Side-chain edits at the interface of a nanobody and a DUF2795 protein

The surface covered by this nanobody (VHH) is formed by two helical stretches and neighbouring loops of a DUF2795 domain-containing protein from Streptomyces sp. WMMB 322. It mixes nonpolar side chains with charged arginines and glutamates. Every structure and binding outcome described here comes from computational prediction, and none has been measured.

The target sequence is: MSMDVTRLEIARHLEPLFAHGGTADRDALLRAVSASRPEVAQVLGQLPVRQFTSLRQIWEYLPQVPIGL

The starting nanobody is: QVQLQESGGGLVQAGDSLRLSCAASGRTLSNLPMGWFRQAPGKEREFVAASASRTYYADSVKGRFTISRNNAKNTVYLQMNSLKPEDTAVYYCVANDVSIRYLMNPDNEDNYWGQGTQVTVSS

Modelled complex:
């Protein structure tokens, strides 16, 4: 299976970091995925170095990542 | 971000039809999952219909309601035929820019919601 990275796949890895009002910077997002999915980590490397206060803030920086099913 | 604006609600009699519209603005996508929930007084929000790569319907509305979309306008429509008093509710437009699965979970914190439009069906 050719694994194109989708927003659903990214969201599944990152949701825990934002639970209960959590926040994360880019490095925390990268650490959350890097061991299991290097393709996802590569996509997240496009994010700016900033603090994110919700998961949905990342999508404006990732316009080419397709919506998952 | 995404803003949603519903229109088309109103008061009608049983057996009548109504067409709801929901226009998305802001940062939108051509296949943006969009759909409808409804909430009657004293009840939980319930899924009605959604449009993404496919269309989805709650069992209670299949055959009577049809969802459609105009991607050029980032707008979805809900054609509601053969309305019944039990269809009386506030209808909320919903969108999610991750997946249809997240859209269909009303508790997902990343869902975008419209303000709601009242549909009242009298007997």
């Amino acid at each position: 299976m050719s694994m194109d990275v989708t927003r659903l796949e990214i969201a599944r890895h990152l949701e825990p970091l934002f639970a209960h009002g959590g926040t994360a910077d880019r490095d925390a997002l990268l650490r959350a995925v890097s061991a299991s999915r290097p393709e996802v980590a590569q996509v997240l490397g496009q994010l700016p170095v900033r603090q994110f206060t919700s998961l949905r803030q990342i999508w404006e920086y990732l316009p080419q990542v397709p919506i998952g099913l | 971000q995404v803003q949603l604006q519903e229109s088309g609600g109103g008061l009608v009699q049983a057996g009548d039809s109504l067409r709801l519209s929901c226009a998305a603005s802001g940062r939108t996508l051509s296949n943006l999952p969009m759909g409808w929930f409804r909430q009657a007084p004293g009840k939980e929000r319930e899924f009605v219909a959604a449009s993404a790569s496919r269309t989805y319907y709650a069992d209670s509305v299949k055959g009577r309601f049809t969802i459609s979309r105009n991607n050029a306008k980032n707008t979805v429509y809900l054609q509601m035929n053969s309305l019944k008093p039990e269809d009386t509710a506030v209808y909320y437009c919903v969108a999610n820019d991750v997946s249809i699965r997240y859209l269909m979970n009303p508790d997902n914190e990343d869902n975008y919601w419209g303000q709601g439009t009242q549909v009242t069906v009298s007997s």

Numbering is sequential along each chain, without an antibody scheme. Initially, the binder's CDR3 loop lies across target Arg7, Leu8, Ala11, Glu15, Arg56 and Trp59, while CDR1 reaches target Glu60 and Ile67. All edits are in the binder, and each mutant is compared with the parent sequence, meaning the best design so far.

The first mutant has phenylalanine in place of Ser99, a CDR3 residue resting against target Leu8 and Gly68. The edit is predicted to diminish binding. The ring adds contact with target Leu69, but binder Arg101 loses its hydrogen bond to that residue's backbone and binder Tyr102 leaves target Ala11. The extra bulk probably displaces its neighbours.

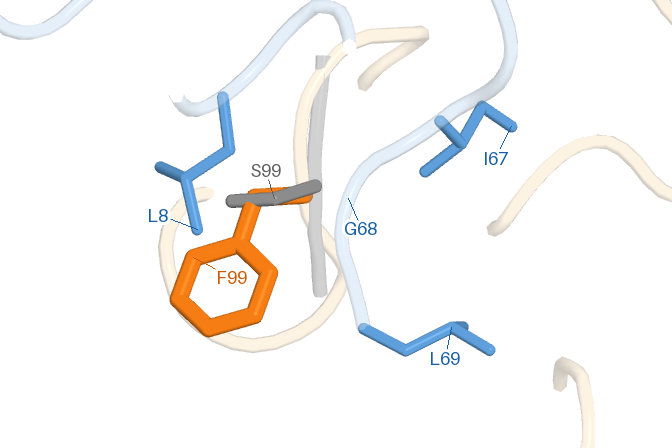
Phenylalanine (orange, new) in place of Ser99 (gray, old), with target Leu8, Ile67, Gly68 and Leu69 in blue. Each close-up shows one of several predicted models, with close polar atoms joined by dashes; the text follows the consensus of the predictions, so the two can differ.

The next mutant combines tryptophan in place of Val98 with serine in place of Tyr102. In CDR3, the valine sits among target Arg7, Leu8, Ala11 and Trp59, while the tyrosine covers Leu8 and Ala11 and hydrogen-bonds to Glu15. The pair is expected to hurt greatly. No reliable bound arrangement emerges, and either crowding by tryptophan or loss of the tyrosine could be responsible.

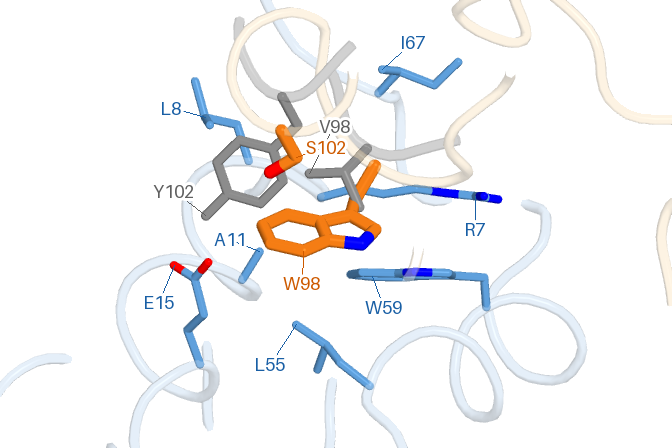
Tryptophan in place of Val98 and serine in place of Tyr102, near target Arg7, Leu8, Ala11, Glu15 and Trp59.

Valine in place of Arg101 alters a CDR3 residue that touches target Leu8 and Leu69 and lies near the similarly charged Arg12. Predicted binding is essentially unchanged. Valine makes no lasting contact, so the arginine's interactions may be worth little, or may be offset by repulsion.

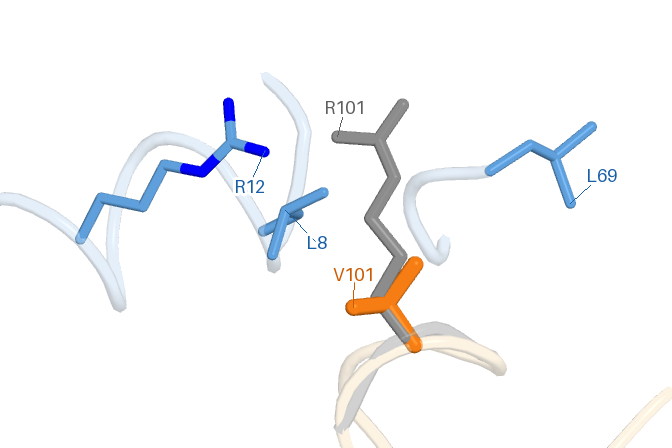
Valine in place of Arg101, near target Leu8, Arg12 and Leu69.

Another mutant puts proline in place of the same Arg101, the hydrogen-bond donor to target Leu69. It is level with the parent sequence by the score. Proline has no consistent partner, although binder Asp97 gains a salt bridge to target Arg7. The loop apparently tolerates a constrained backbone here.

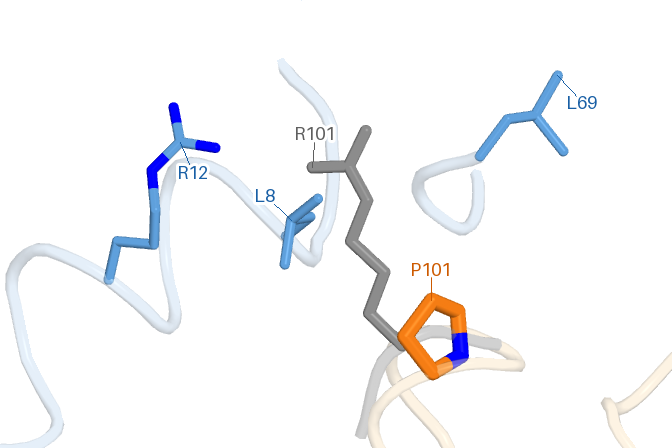
Proline in place of Arg101, near target Leu8, Arg12 and Leu69.

Tyrosine in place of Arg101 is then paired with asparagine in place of Leu29, a CDR1 residue lying against target Ile67. Binding is expected to stay about the same. The tyrosine meets target Leu69, and the asparagine only grazes Arg7, Pro63 and Ile67, suggesting that neither original side chain is essential.

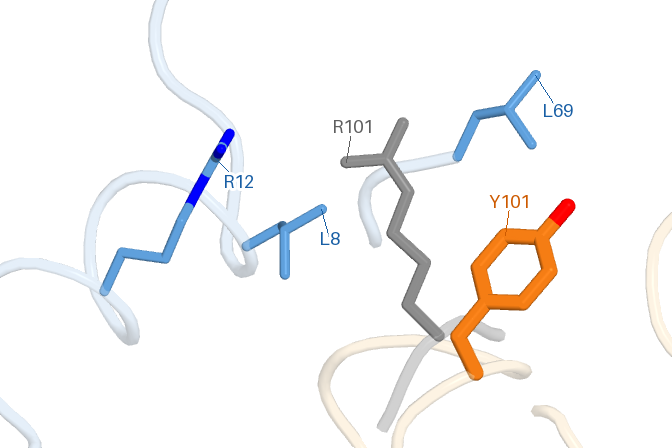
Tyrosine in place of Arg101, near target Leu8, Arg12 and Leu69.

Isoleucine in place of Arg27 changes the CDR1 residue that leans on target Glu60. The predicted effect is negligible. Isoleucine finds no regular contact, which implies that arginine contributes little here.

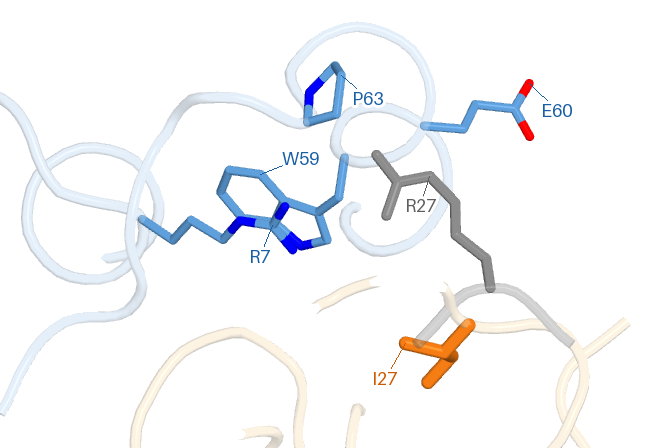
Isoleucine in place of Arg27, near target Arg7, Trp59, Glu60 and Pro63.

Arginine in place of Tyr102 exchanges the ring that covers target Leu8, Ala11 and Glu15 for a flexible cation. This mutant is inferior by the score. Arginine keeps Leu8 and forms a salt bridge with Glu15, but misses Ala11, and binder Asp110 now lies near the negative Glu15. A charge pair seems a poor substitute for the ring's fit against the helix.

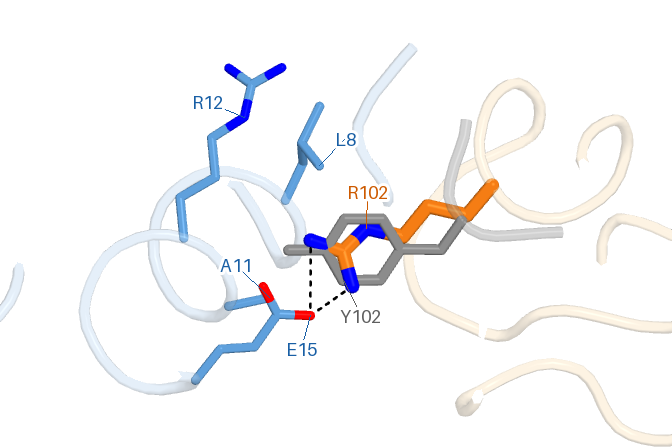
Arginine in place of Tyr102, near target Leu8, Ala11, Arg12 and Glu15.

Glycine in place of Ser99 removes the side chain beside target Leu8 and Gly68. It is predicted to boost binding and enters the parent sequence. Glycine merely brushes target Ile67, and binder Asp97 gains a salt bridge to target Arg7, while some contacts lapse, including that of binder Leu29 with Ile67. Given the phenylalanine result, the loop may benefit from less bulk or more backbone freedom here.

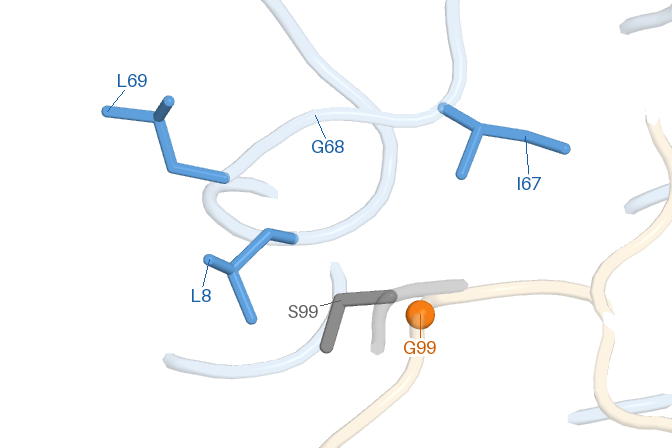
Glycine in place of Ser99, near target Leu8, Ile67, Gly68 and Leu69.

The following mutant carries phenylalanine in place of Leu29, alanine in place of Tyr102 and isoleucine in place of Leu103. Of these, only the tyrosine consistently touches the target, at Leu8, Ala11 and Glu15. The combination is expected to hurt severely. The complex cannot be modelled with confidence, plausibly because the ring is gone, although the edits are not separated.

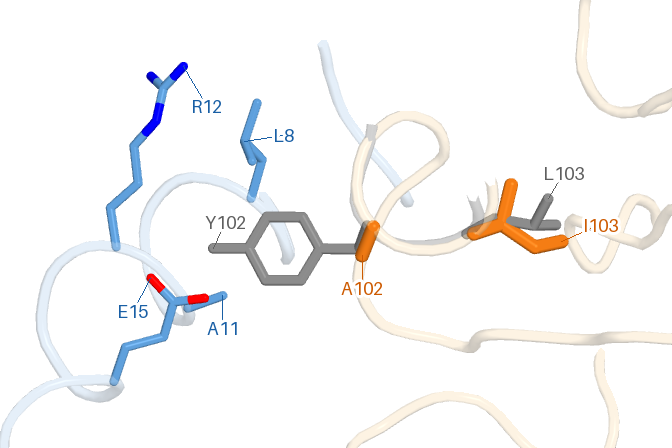
Alanine in place of Tyr102 and isoleucine in place of Leu103, laid onto the earlier pose, near target Leu8, Ala11, Arg12 and Glu15.

Serine in place of Tyr102, on its own, shortens the partner of target Glu15 while retaining a hydroxyl. It is predicted to diminish binding sharply. The binder has no dependable placement, probably because serine can neither cover the nonpolar patch nor reach the glutamate.

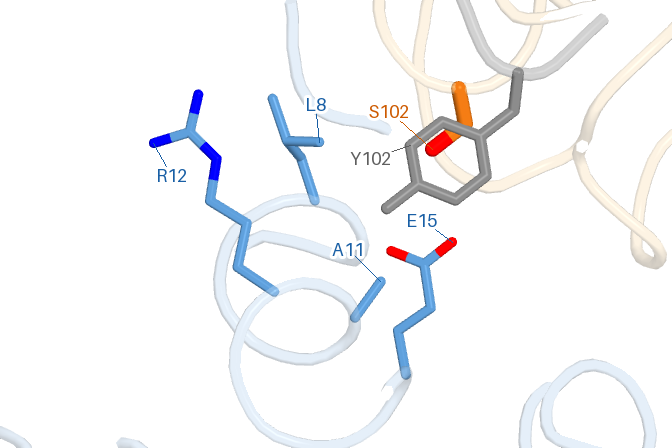
Serine in place of Tyr102, near target Leu8, Ala11, Arg12 and Glu15.

Next come tyrosine in place of Arg27, phenylalanine in place of Leu29 and tyrosine in place of Asp97. Arg27 sits near the positive target Arg7, Leu29 lacks a stable contact, and Asp97 in CDR3 pairs with Arg7 and touches target Trp59. The mutant is superior by the score, and all three edits are kept. Tyr27 hydrogen-bonds to Arg7 and lies against target Trp59 and Glu60, while Phe29 meets target Ile67. Tyr97 gives up the salt bridge but retains Trp59 and a backbone hydrogen bond to Arg7. Aromatic packing and relief of repulsion may both contribute, though no single edit can yet be credited.

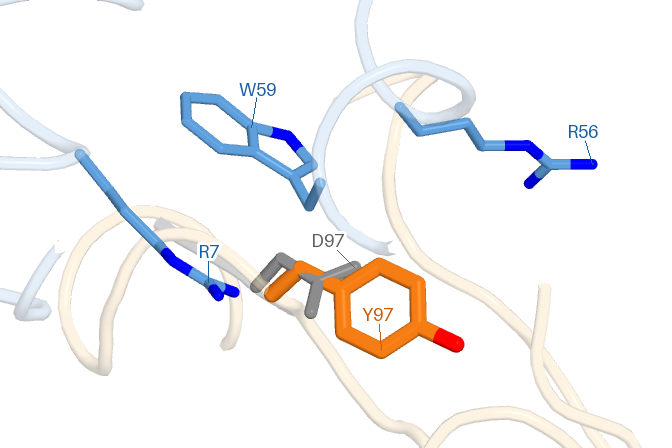
Tyrosine in place of Asp97, near target Arg7, Arg56 and Trp59.

Another mutant has arginine in place of Tyr27, isoleucine in place of Thr28 and aspartate in place of Tyr97. Both tyrosines engage target Arg7 and Trp59, whereas the threonine has no persistent partner. The result is far inferior by the score. Arg27 forms a salt bridge with target Glu60 but loses Arg7 and Trp59, Ile28 remains uninvolved, and Asp97 keeps the tyrosine's contacts. The new charge pair apparently cannot compensate for the missing rings.

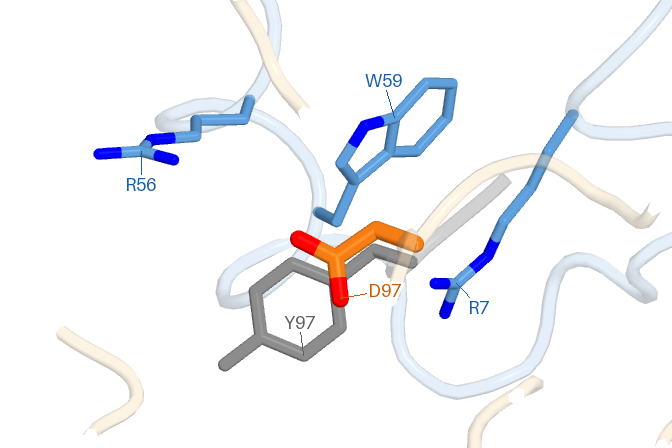
Aspartate in place of Tyr97, near target Arg7, Arg56 and Trp59.

Toward the end of CDR3, proline in place of Glu109 accompanies phenylalanine in place of Tyr112. The glutamate skims target Arg56, and the tyrosine rests against it. These edits are expected to help, and both join the parent sequence. The contacts stay the same and do not explain the gain, although proline might stiffen the loop.

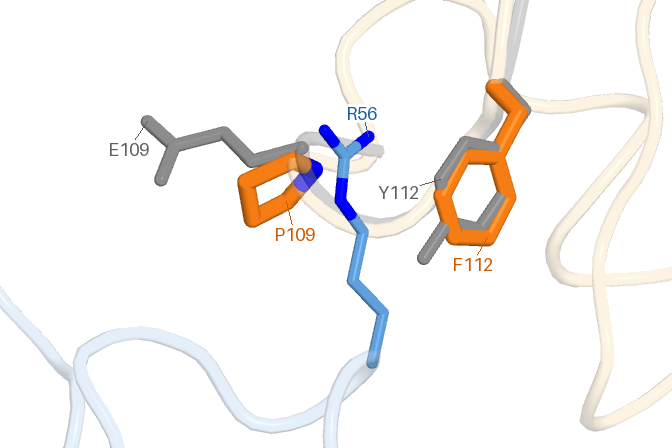
Proline in place of Glu109 and phenylalanine in place of Tyr112, near target Arg56.

Leucine in place of Val98, leucine in place of Gly99 and threonine in place of Tyr102 are then combined. The valine and tyrosine share target Leu8 and Ala11, and the glycine grazes Ile67. The edits are predicted to diminish binding greatly. No convincing complex forms in the model, consistent with earlier results for bulk at 99 and a short residue at 102, but the effect of Leu98 is unresolved.

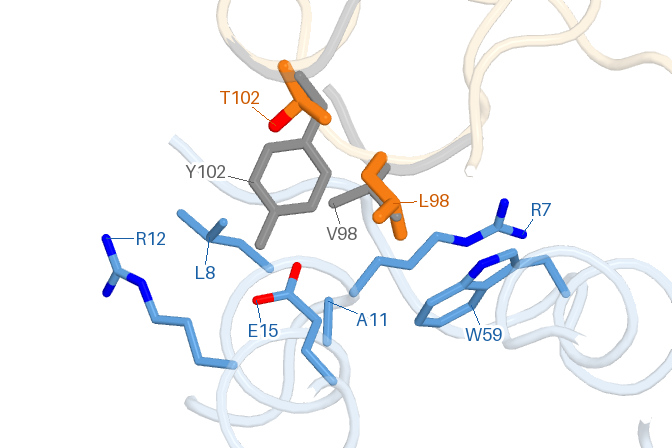
Leucine in place of Val98 and threonine in place of Tyr102, laid onto the earlier pose, near target Arg7, Leu8, Ala11, Glu15 and Trp59.

Arginine in place of Tyr27 and phenylalanine in place of Tyr102 change the hydrogen-bond partners of target Arg7 and Glu15, respectively. This mutant is much inferior by the score. Its position on the target is uncertain. The hydroxyl at 102 may matter, but the edit at 27 could also account for the loss.

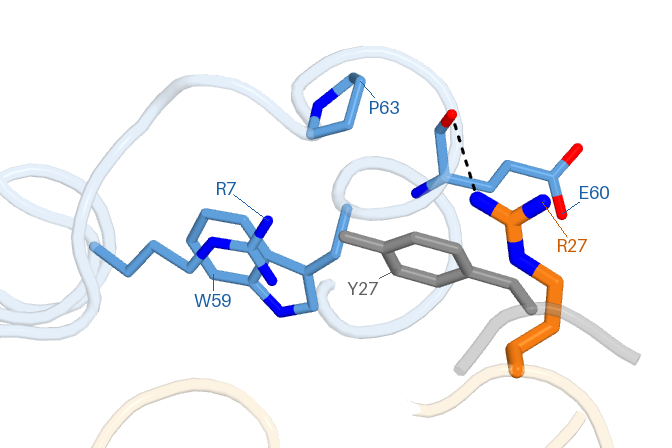
Arginine in place of Tyr27, near target Arg7, Trp59, Glu60 and Pro63.

Aspartate in place of Tyr97, alone, restores the starting residue beside target Arg7 and Trp59. It is expected to hurt badly. No trustworthy binding mode remains, so the ring appears important in this sequence, perhaps by packing against Trp59. Since earlier designs dock with aspartate, the need probably depends on the surrounding residues.

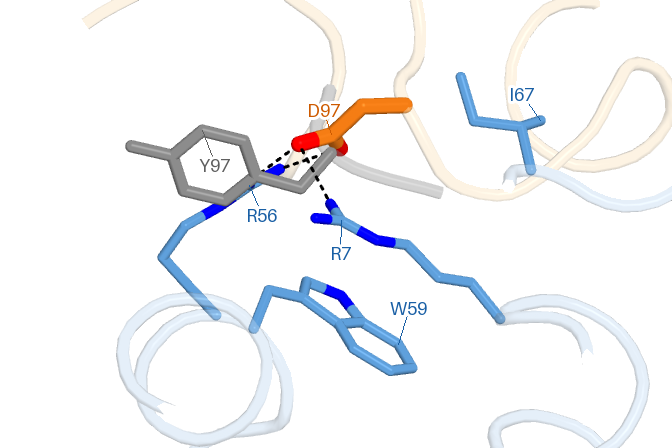
Aspartate in place of Tyr97, near target Arg7, Arg56, Trp59 and Ile67.

Leucine in place of Tyr27 changes the side chain spanning target Arg7, Trp59 and Glu60. It is predicted to diminish binding steeply. Leucine touches only Glu60, suggesting that nonpolar character cannot replace the tyrosine's reach and hydrogen bond.

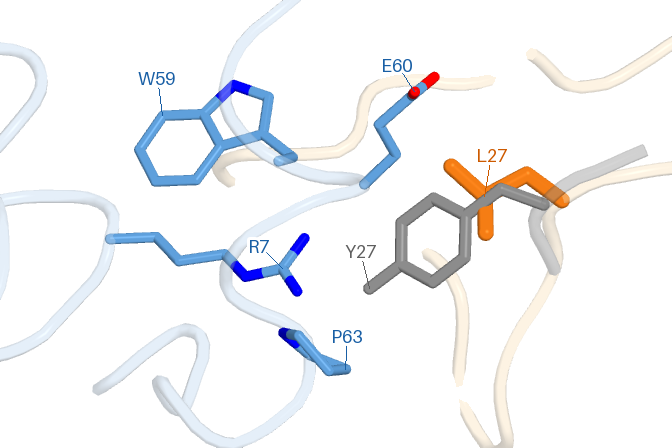
Leucine in place of Tyr27, near target Arg7, Trp59, Glu60 and Pro63.

The best design overall carries Tyr27, Phe29, Tyr97, Gly99, Pro109 and Phe112. It is far superior to the start by the score, and its interface is predicted with confidence.

Its sequence is: QVQLQESGGGLVQAGDSLRLSCAASGYTFSNLPMGWFRQAPGKEREFVAASASRTYYADSVKGRFTISRNNAKNTVYLQMNSLKPEDTAVYYCVANYVGIRYLMNPDNPDNFWGQGTQVTVSS

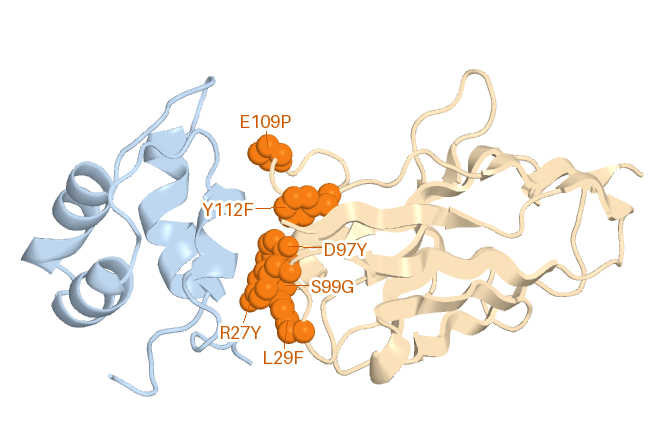
The final complex, with the target pale blue, the binder pale orange and side chains that differ from the start as orange spheres.

Against this target, the predictions favor an interface carried by three binder tyrosines: Tyr102 covering target Leu8 and Ala11 and bonding to Glu15, and Tyr27 and Tyr97 engaging target Arg7 and Trp59. The compact, nonpolar binder Val98 links these patches, although it is never varied alone. Glycine is preferred at binder position 99. Phe29 against target Ile67, and Pro109 with Phe112 near target Arg56, are supported only as parts of combined edits, while position 101 accepts varied side chains. The predictions argue against bulk at 99, short side chains or arginine at 102, leucine at 27, and trading the interface tyrosines for charged residues, even where a salt bridge is available.